# Tuning a minibinder against ribosomal protein uS8

The target is small ribosomal subunit protein uS8 from Coxiella burnetii.

Target sequence: MMQDPISDMLTRIRNAQAVRKKEVVMPRSKLKMSIANVLKEEGYIVDYREEGDLTKAQLVITLKYHEGESVISEIRRVSSPALQVYKSKDELPKVKNGLGIAIISTSKGVMSDRQARRLGEGGEVLCYVS

Starting binder sequence: NPDAPLSPEKQKILDEGEKKLIKELVAAKSDDEMADLIIKFYFEMQGQGVPNPLAIRFSMIKAFKEAMAKKAALAQ

Backbone model:
């Protein structure tokens, strides 16, 4: 079985949006919470929260729709366990001419490519969102 | 509530910023320059207290589409 929890997270989001669910649920992790926070800060989701006890905590994401369409139009895994993708501050991707974002894992935390540029940080490119 | 409709004051700030962005995008010479202008606009709107990231993103998309149409009209 492939062990890519982030790919699983993104797939759950896509599937939930395809059927217009209000929320999507997945096992919690620090990395998933960090990704959800970037999505919230960038306005792609309404909110996120943790539910359950420490050993079986769940991440719940409240999906955002505008005029009947999901706000996230595309969300795609970039780095994977089999082939990690790292970019320096000068190589950070510009998704859809800057209209979308890349979510970057940096030494200073998980953030958008917009914020990573501002801070002069490179890192692992986790996913693209537009 | 960052998803709430913008106040008239904040909407005016966004509208004026959008008009400026369109002009800058039309004048831009490369895709990299356009992306830098869009990212700069994003931070400028946040810095002026526009709290709605979705409204900012829709404004960026609208500005980009309008600028590309104007660039195409100027090409021979």
């Amino acid at each position: 079985m492939m062990q890519d929890p982030i790919s699983d997270m993104l797939t759950r989001i896509r599937n939930a949006q395809a059927v217009r669910k209000k929320e999507v649920v997945m096992p919690r992790s620090k990395l998933k919470m960090s990704i959800a926070n970037v999505l919230k800060e960038e306005g792609y989701i309404v909110d996120y929260r943790e539910e359950g006890d420490l050993t079986k905590a769940q991440l719940v994401i409240t999906l955002k729709y505008h005029e009947g369409e999901s706000v996230i139009s595309e969300i795609r895994r970039v780095s994977s366990p089999a082939l990690q993708v790292y970019k320096s501050k000068d190589e950070l991707p510009k998704v859809k001419n800057g209209l979308g974002i890349a979510i970057i894992s940096t030494s200073k935390g998980v953030m958008s490519d917009r914020q990573a540029r501002r801070l002069g940080e490179g890192g692992e490119v986790l996913c693209y969102v537009s | 509530n960052p998803d709430a409709p913008l106040s008239p004051e904040k909407q005016k700030i966004l509208d004026e910023g959008e008009k400026k962005l369109i002009k800058e995008l039309v004048a831009a010479k490369s895709d990299d320059e356009m992306a830098d202008l869009i990212i700069k606009f994003y931070f400028e709107m946040q810095g002026q207290g526009v709290p709605n990231p979705l409204a900012i993103r829709f404004s960026m998309i609208k500005a980009f589409k309008e600028a590309m149409a104007k660039k195409a009209a100027l090409a021979q």

All structures and binding outcomes here are computed predictions, not measurements.

## Trial 1: Ile39Tyr + Ala55Ser

Ile39, in the binder's second helix, rests against target Arg114 and Arg117, while Ala55, in the third helix, has no lasting target contact. Computationally, the binder carrying both replacements binds comparably to the starting sequence, which remains the working design.

Tyr39 keeps the arginine contacts, reaches target Lys94 and Gly98, and hydrogen-bonds to Asp113 and Arg117. Ser55 stays off the interface. The added contacts alone evidently do not guarantee a gain.

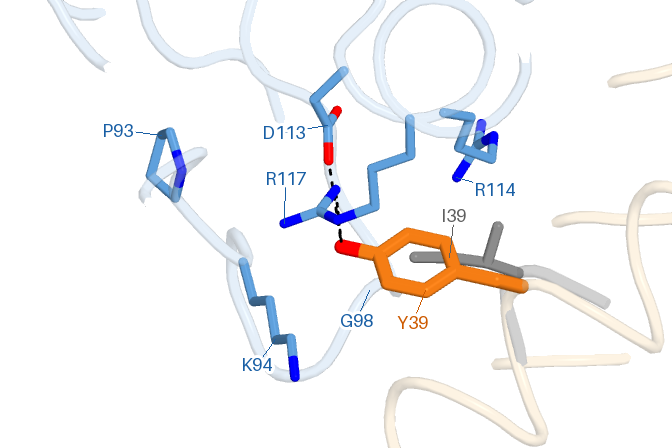
Ile39Tyr near target Lys94, Asp113, Arg114 and Arg117, with the old side chain gray, the new one orange and target residues blue. Dashes in these pictures mark polar contacts in a single prediction; a bond that most other predictions lack is treated as absent in the text.

## Trial 2: Ala35Leu + Phe64Leu

Binder Ala35, in the second helix, touches target Lys94 and Asn97; Phe64, in the third, lies against target Asn97 and Leu99. In this variant, the binder's predicted hold on the target is much weaker.

Both leucines miss Asn97, though Leu35 reaches target Arg117. Binder Asp36 loses its salt bridge to Lys94, and Ile38 and Ile39 lose some packing. Extra bulk at 35 may displace the helix, although the smaller side chain at 64 could also contribute.

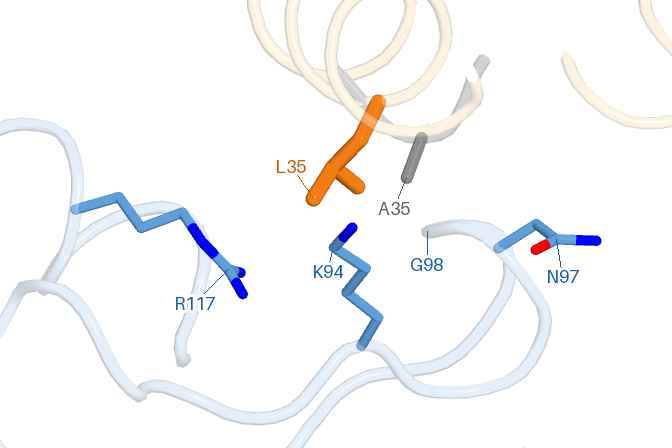
Ala35Leu beside target Lys94, Asn97, Gly98 and Arg117.

## Trial 3: Ala35Val + Met60Gln

Binder Ala35 sits against target Lys94 and Asn97, and third-helix Met60 only grazes target Leu99 and Arg114. Under these replacements, predicted affinity goes down.

The new side chains keep the same partners, but binder Ile39 leaves Arg114, and binder Tyr42 loses its hydrogen bond to target Glu42. Branched valine may fit poorly here, or polar glutamine may be a poor neighbor for Leu99.

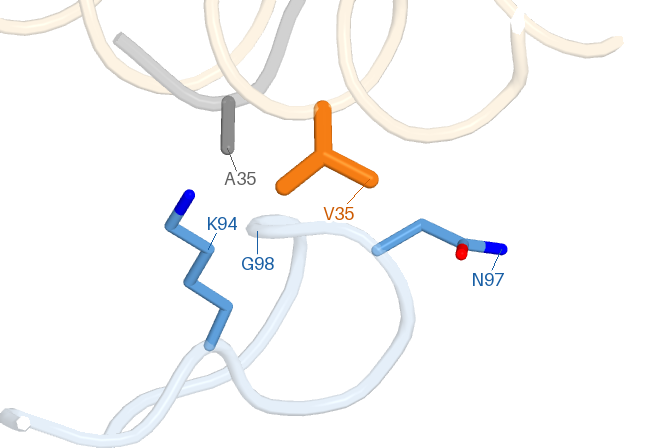
Ala35Val beside target Lys94, Asn97 and Gly98.

## Trial 4: Ile38Ala + Arg57Met

Binder Ile38, in the second helix, covers target Gly98 and Leu99, and Arg57, in the third, leans on target Tyr44. When both replacements enter the working design, modelled binding is weakened.

Ala38 merely brushes target Asn97, while Met57 still meets Tyr44. Binder Met60 settles onto Leu99, and Ile39 loses Arg114. Either the reduced hydrophobic cover or the missing positive charge could be responsible.

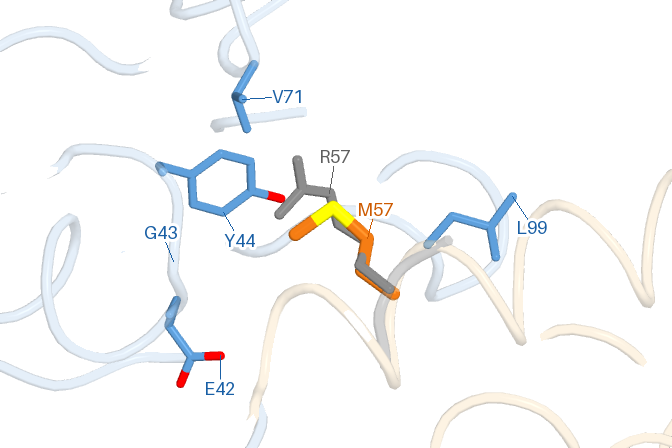
Arg57Met near target Glu42, Tyr44 and Leu99.

## Trial 5: Pro53Leu + Arg57Lys

Binder Pro53, early in the third helix, contacts target Glu42 and Gly43, and Arg57 rests on target Tyr44. The predicted effect on target engagement is negligible, so the working design stays.

Leu53 keeps proline's partners, while Lys57 only skims target Tyr44, Val71 and Ser130. Retaining a positive charge near acidic Glu42 may make the looser packing tolerable.

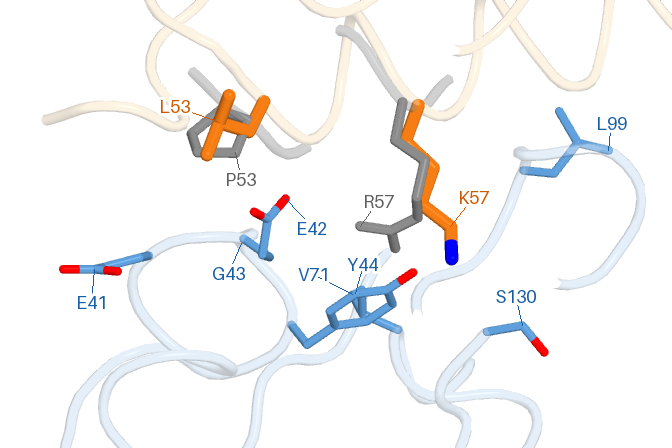
Arg57Lys and Pro53Leu near target Glu42, Gly43, Tyr44 and Val71.

## Trial 6: Ala35Leu + Arg57Trp

These replacements enlarge binder Ala35, beside target Lys94 and Asn97, and put a broad ring in place of Arg57, beside target Tyr44. Computed affinity shows a steep decline from the working design.

No reliable bound arrangement emerges, so new contacts cannot be assigned. Leu35 again accompanies a large loss, but tryptophan's bulk and lack of charge are also suspects.

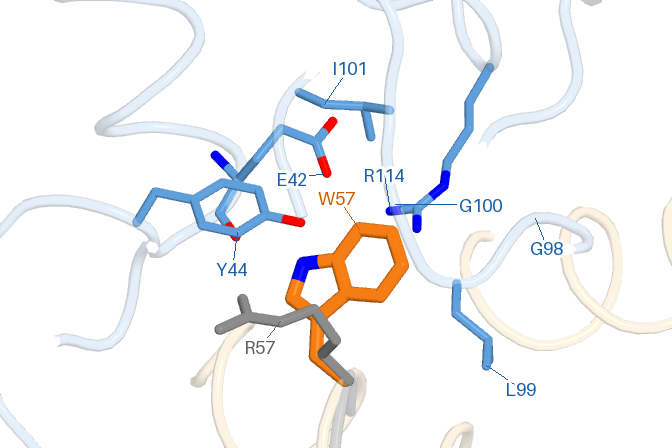
Arg57Trp, with the variant overlaid on the earlier design's pose, near target Glu42, Tyr44, Leu99 and Arg114.

## Trial 7: Ile39Tyr + Gln46Glu

Binder Ile39 lies on target Arg114 and Arg117, while Gln46, farther along the same helix, has no regular partner. Computationally, this binder compares favorably with the working design, and both replacements are carried forward.

Tyr39 repeats its contacts from trial 1, and Glu46 forms a salt bridge with target Arg118. Binder Ile38 gains target Asn97 and Met60 gains Leu99. Meanwhile, binder Tyr42 loses its hydrogen bond to target Glu42, Pro53 leaves Gly43, and Phe64 leaves Asn97.

Since Tyr39 brought no gain alongside Ser55, the new charge pair is a plausible source of the improvement, though it may need the tyrosine too.

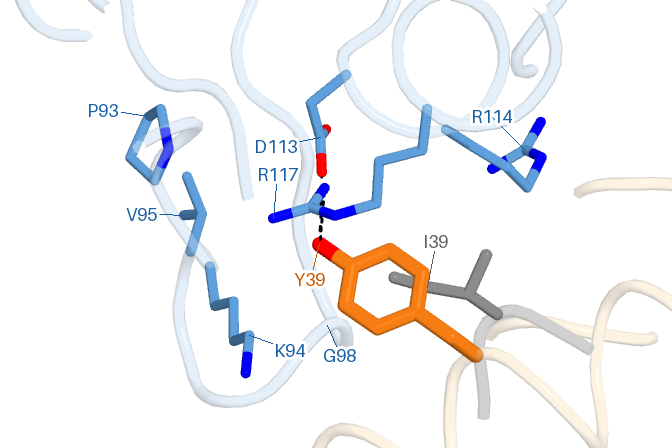
Ile39Tyr among target Lys94, Gly98, Asp113, Arg114 and Arg117.

## Trial 8: Arg57Pro + Ile61Met

In the new working design, binder Arg57 makes a salt bridge and a backbone hydrogen bond with target Glu42, and both hydrogen-bonds to and lies against Tyr44. Ile61, a helical turn away, touches target Leu99. In this variant, the predicted hold on the target is far weaker.

Met61 preserves the Leu99 contact, but Pro57 engages nothing consistently. Proline removes the polar network and tends to disrupt helices, making it the likelier cause.

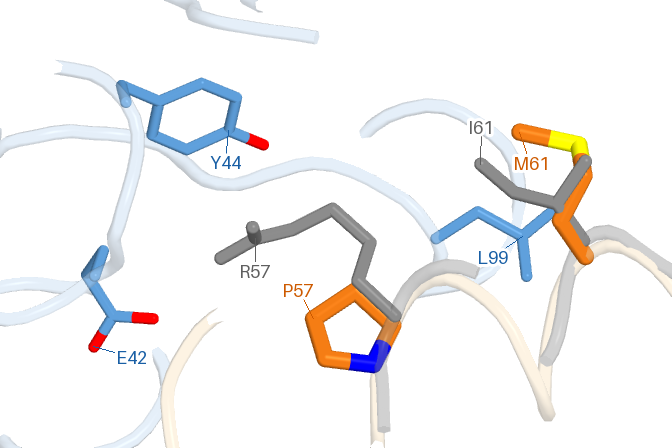
Arg57Pro and Ile61Met facing target Glu42, Tyr44 and Leu99.

## Trial 9: Ala35Asn + Arg57Met

Binder Ala35 now touches only target Asn97, and Arg57 bonds to target Glu42 and Tyr44. Under these replacements, expected affinity drops sharply.

The complex has no dependable predicted geometry. Methionine is long but cannot reproduce arginine's polar bonds, and asparagine favors helices less than alanine does, so both may contribute.

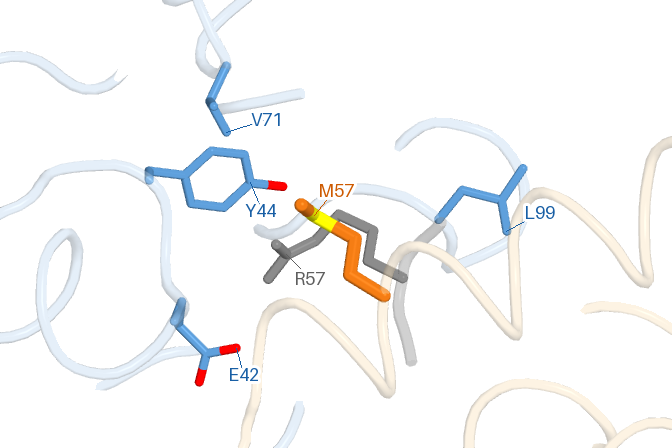
Arg57Met near target Glu42, Tyr44, Val71 and Leu99.

## Trial 10: Phe43Gln + Pro53Ile + Glu66Arg

Binder Phe43, in the second helix, lies across target Arg114 and Arg118. Pro53 touches target Glu42, and binder Glu66, in the third helix, has no stable partner. With all three replacements introduced, modelled binding is greatly weakened.

Ile53 keeps Glu42, but neither Gln43 nor Arg66 holds a contact. Binder Tyr39 loses target Lys94 and Gly98, though Phe64 regains Asn97. Aromatic rings pack well against arginine, so losing Phe43 is a reasonable, though unisolated, explanation.

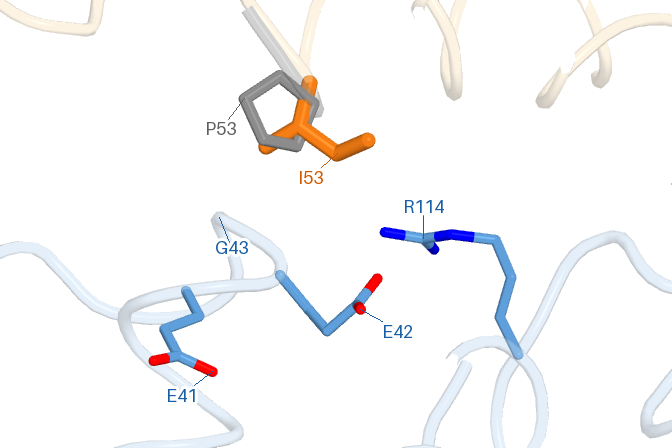
Pro53Ile near target Glu41, Glu42, Gly43 and Arg114.

## Trial 11: Ala35Gln + Tyr39Asp

Binder Ala35 contacts target Asn97. Tyr39 spans target Lys94, Gly98, Arg114 and Arg117, hydrogen-bonding to Asp113 and Arg117. Predicted target engagement is reduced relative to the working design.

Gln35 reaches Lys94 and hydrogen-bonds to Asn97. Asp39 forms salt bridges with Lys94 and Arg114, but binder Asp36 loses its own to Lys94. The aspartates may compete for that lysine, and the new polar bonds may not repay the ring's lost packing.

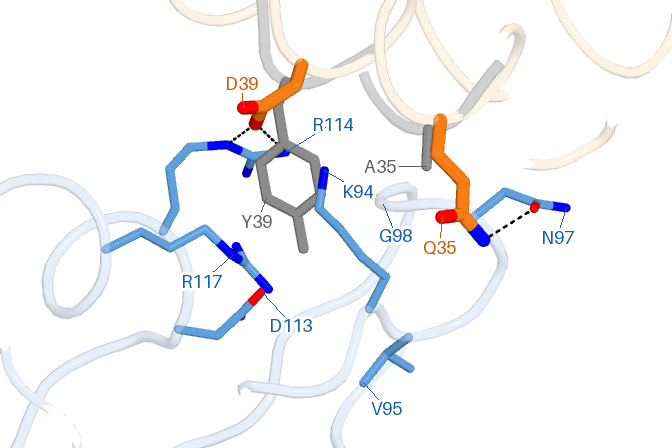
Tyr39Asp and Ala35Gln near target Lys94, Asn97, Asp113, Arg114 and Arg117.

## Trial 12: Tyr39Thr + Arg57Leu

Binder Tyr39 hydrogen-bonds to target Asp113 and Arg117 amid broad packing, while Arg57 engages target Glu42 and Tyr44. Computed affinity falls far below that of the working design.

The binder's placement is too uncertain to describe. Threonine is probably too short to stand in for tyrosine, and leucine offers no charge, so two anchoring points may fail together.

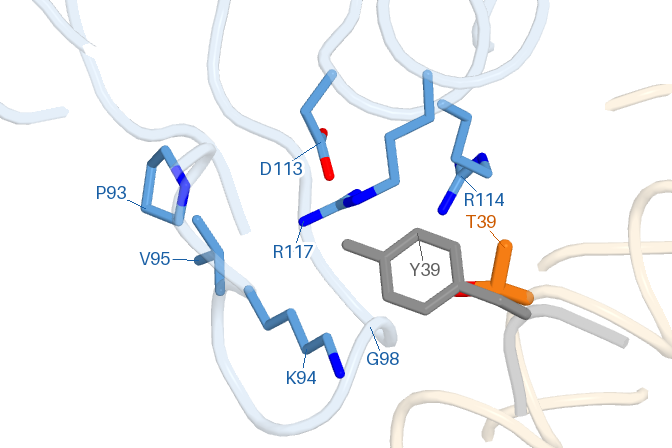
Tyr39Thr near target Lys94, Gly98, Asp113, Arg114 and Arg117.

## Trial 13: Ala4Lys + Ala55Ser + Phe64Tyr

Binder Ala4, in the N-terminal loop, and Ala55 make no persistent target contact, while Phe64 rests on target Leu99. Computationally, the variant binds better and becomes the working design, with all three replacements retained.

Lys4 and Ser55 remain off the interface, and Tyr64 still rests on Leu99. The contacts do not explain the gain, and no single replacement can be credited.

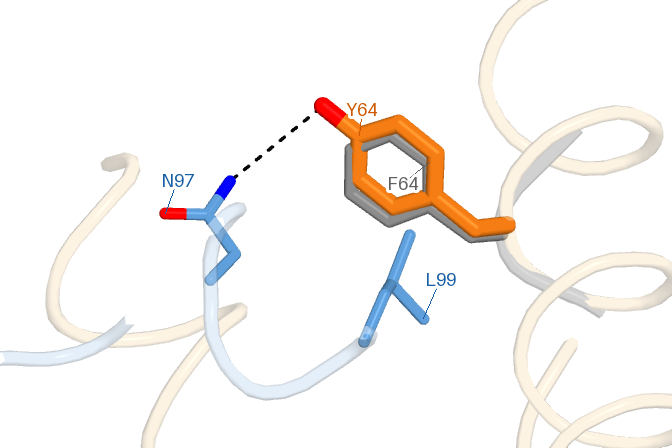
Phe64Tyr beside target Asn97 and Leu99.

## Trial 14: Lys40Asp + Leu54Phe

Binder Lys40, in the second helix, has no consistent target partner; Leu54, in the third, meets target Val71. In this variant, the binder's predicted hold is weaker.

Phe54 keeps Val71 and adds target His66, while Asp40 makes no lasting contact. The contacts give no clear cause, though the ring may fit awkwardly or aspartate may destabilize its helix.

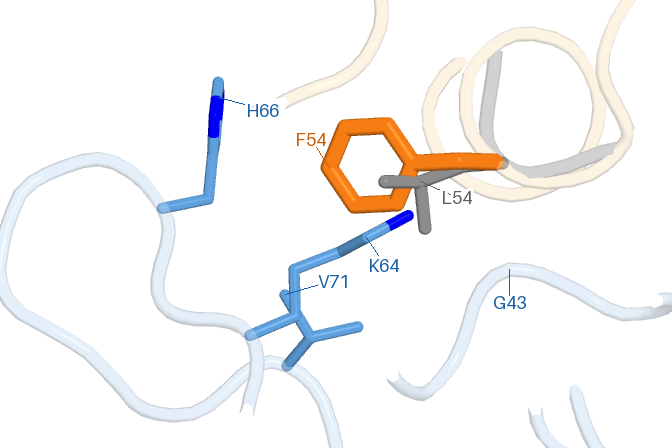
Leu54Phe near target Gly43, Lys64, His66 and Val71.

## Trial 15: Leu54Phe + Ile56Leu + Glu66Lys

Of these third-helix binder residues, only Leu54 regularly touches the target, at Val71. Under the three replacements, predicted affinity goes down.

Phe54 spreads over target Gly43, Lys64 and Val71, while Leu56 and Lys66 stay off the interface. Binder Arg57 gains a hydrogen bond to the Gly43 backbone but loses its Glu42 salt bridge and Tyr44 hydrogen bond, and Met60 leaves target Leu99. Both Phe54 variants decline, suggesting that the larger ring unsettles this helix's fit.

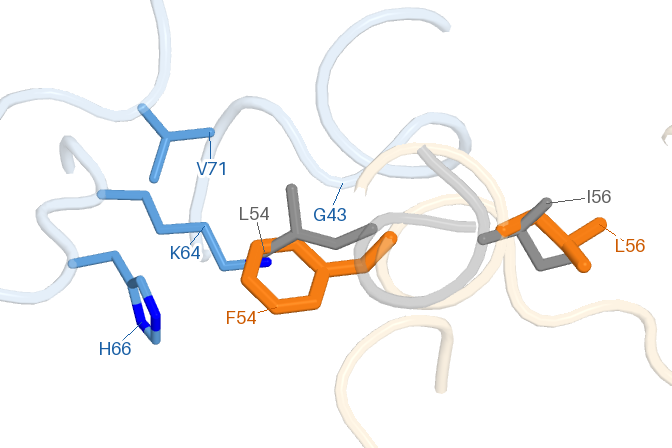
Leu54Phe and Ile56Leu, with target Gly43, Lys64, His66 and Val71.

## Trial 16: Asp3Ser + Tyr39Trp + Tyr64His

Binder Asp3, in the N-terminal loop, forms a salt bridge with target Lys64. Tyr39 packs and hydrogen-bonds around target Asp113 and Arg117, and binder Tyr64 touches target Leu99. When these replacements are introduced, modelled binding is severely weakened.

Ser3 loses the salt bridge. Trp39 contacts target Lys94, Asp113 and Arg117 without tyrosine's hydrogen bonds, and His64 keeps Leu99. Binder Ala35 gains Lys94, but Leu54 leaves Val71 and Ile61 leaves Leu99. These scattered losses probably add up.

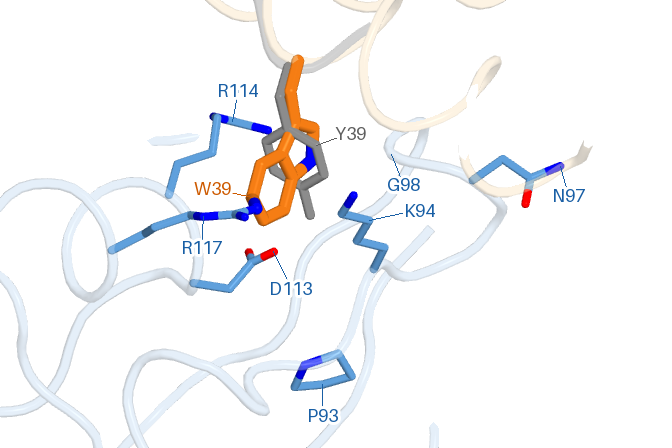
Tyr39Trp near target Lys94, Asp113, Arg114 and Arg117.

## Trial 17: Pro51Val + Lys70Glu

Neither binder Pro51, in the loop before the third helix, nor Lys70, within that helix, holds a target contact. Predicted target engagement is comparable to the working design's, and the replacements are not kept.

Both new residues stay clear of the interface, which probably explains the tolerance, although binder Leu54 loses touch with target Val71.

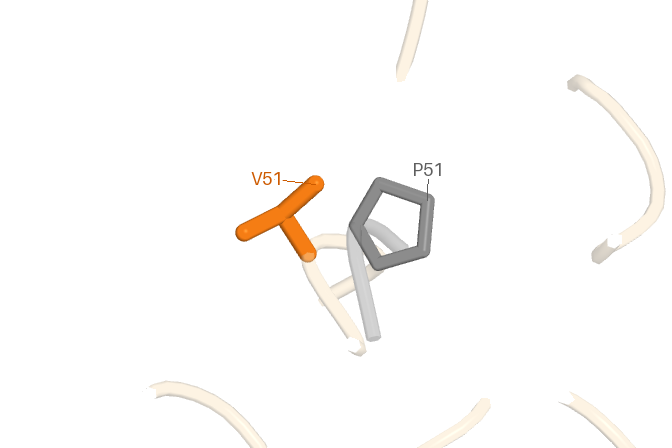
Pro51Val, with no target residue close enough to be drawn.

## What the predictions favor

The best design comes from trial 13 and carries Ala4Lys + Ile39Tyr + Gln46Glu + Ala55Ser + Phe64Tyr. It is predicted to bind far better than the starting design, with a confidently modelled interface.

Final binder sequence: NPDKPLSPEKQKILDEGEKKLIKELVAAKSDDEMADLIYKFYFEMEGQGVPNPLSIRFSMIKAYKEAMAKKAALAQ

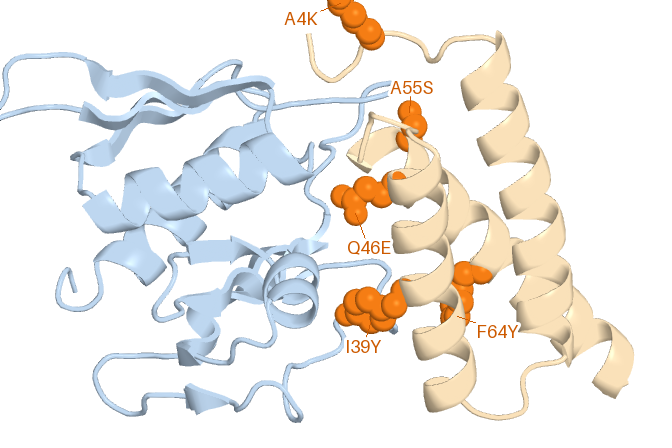
The final complex, with the target pale blue, the binder pale orange and side chains that differ from the start as orange spheres.

Because every trial combines replacements, the preferences at individual positions are inferences.

Against the target's basic patch of Lys94, Arg114, Arg117 and Arg118, the predictions favor aromatic packing flanked by acids. The binder supplies Tyr39, Tyr42 and Phe43, with Asp36 and Glu46 forming salt bridges. Tyrosine at 39 offers both a ring and hydrogen bonds. Farther away, binder Asp3 pairs with target Lys64.

The target loop from Asn97 to Leu99 appears to suit a small alanine at binder position 35 and hydrophobic cover from Ile38, Met60, Ile61 and Tyr64. Target Glu42 and Tyr44 favor a positive side chain at binder position 57, where arginine forms a polar network despite nearby target Arg114, and lysine is tolerated in its one trial. Binder Pro53, Leu54 and Phe58 complete the surface against target Glu42, Val71 and His66, respectively.

The predictions argue against enlarging position 35, removing the charge at 57, placing phenylalanine at 54, and giving up the ring at 43 or the acid at 3. Variants with aspartate, threonine or tryptophan at 39 also fare worse. A new contact seems most useful when the existing anchoring residues stay in place.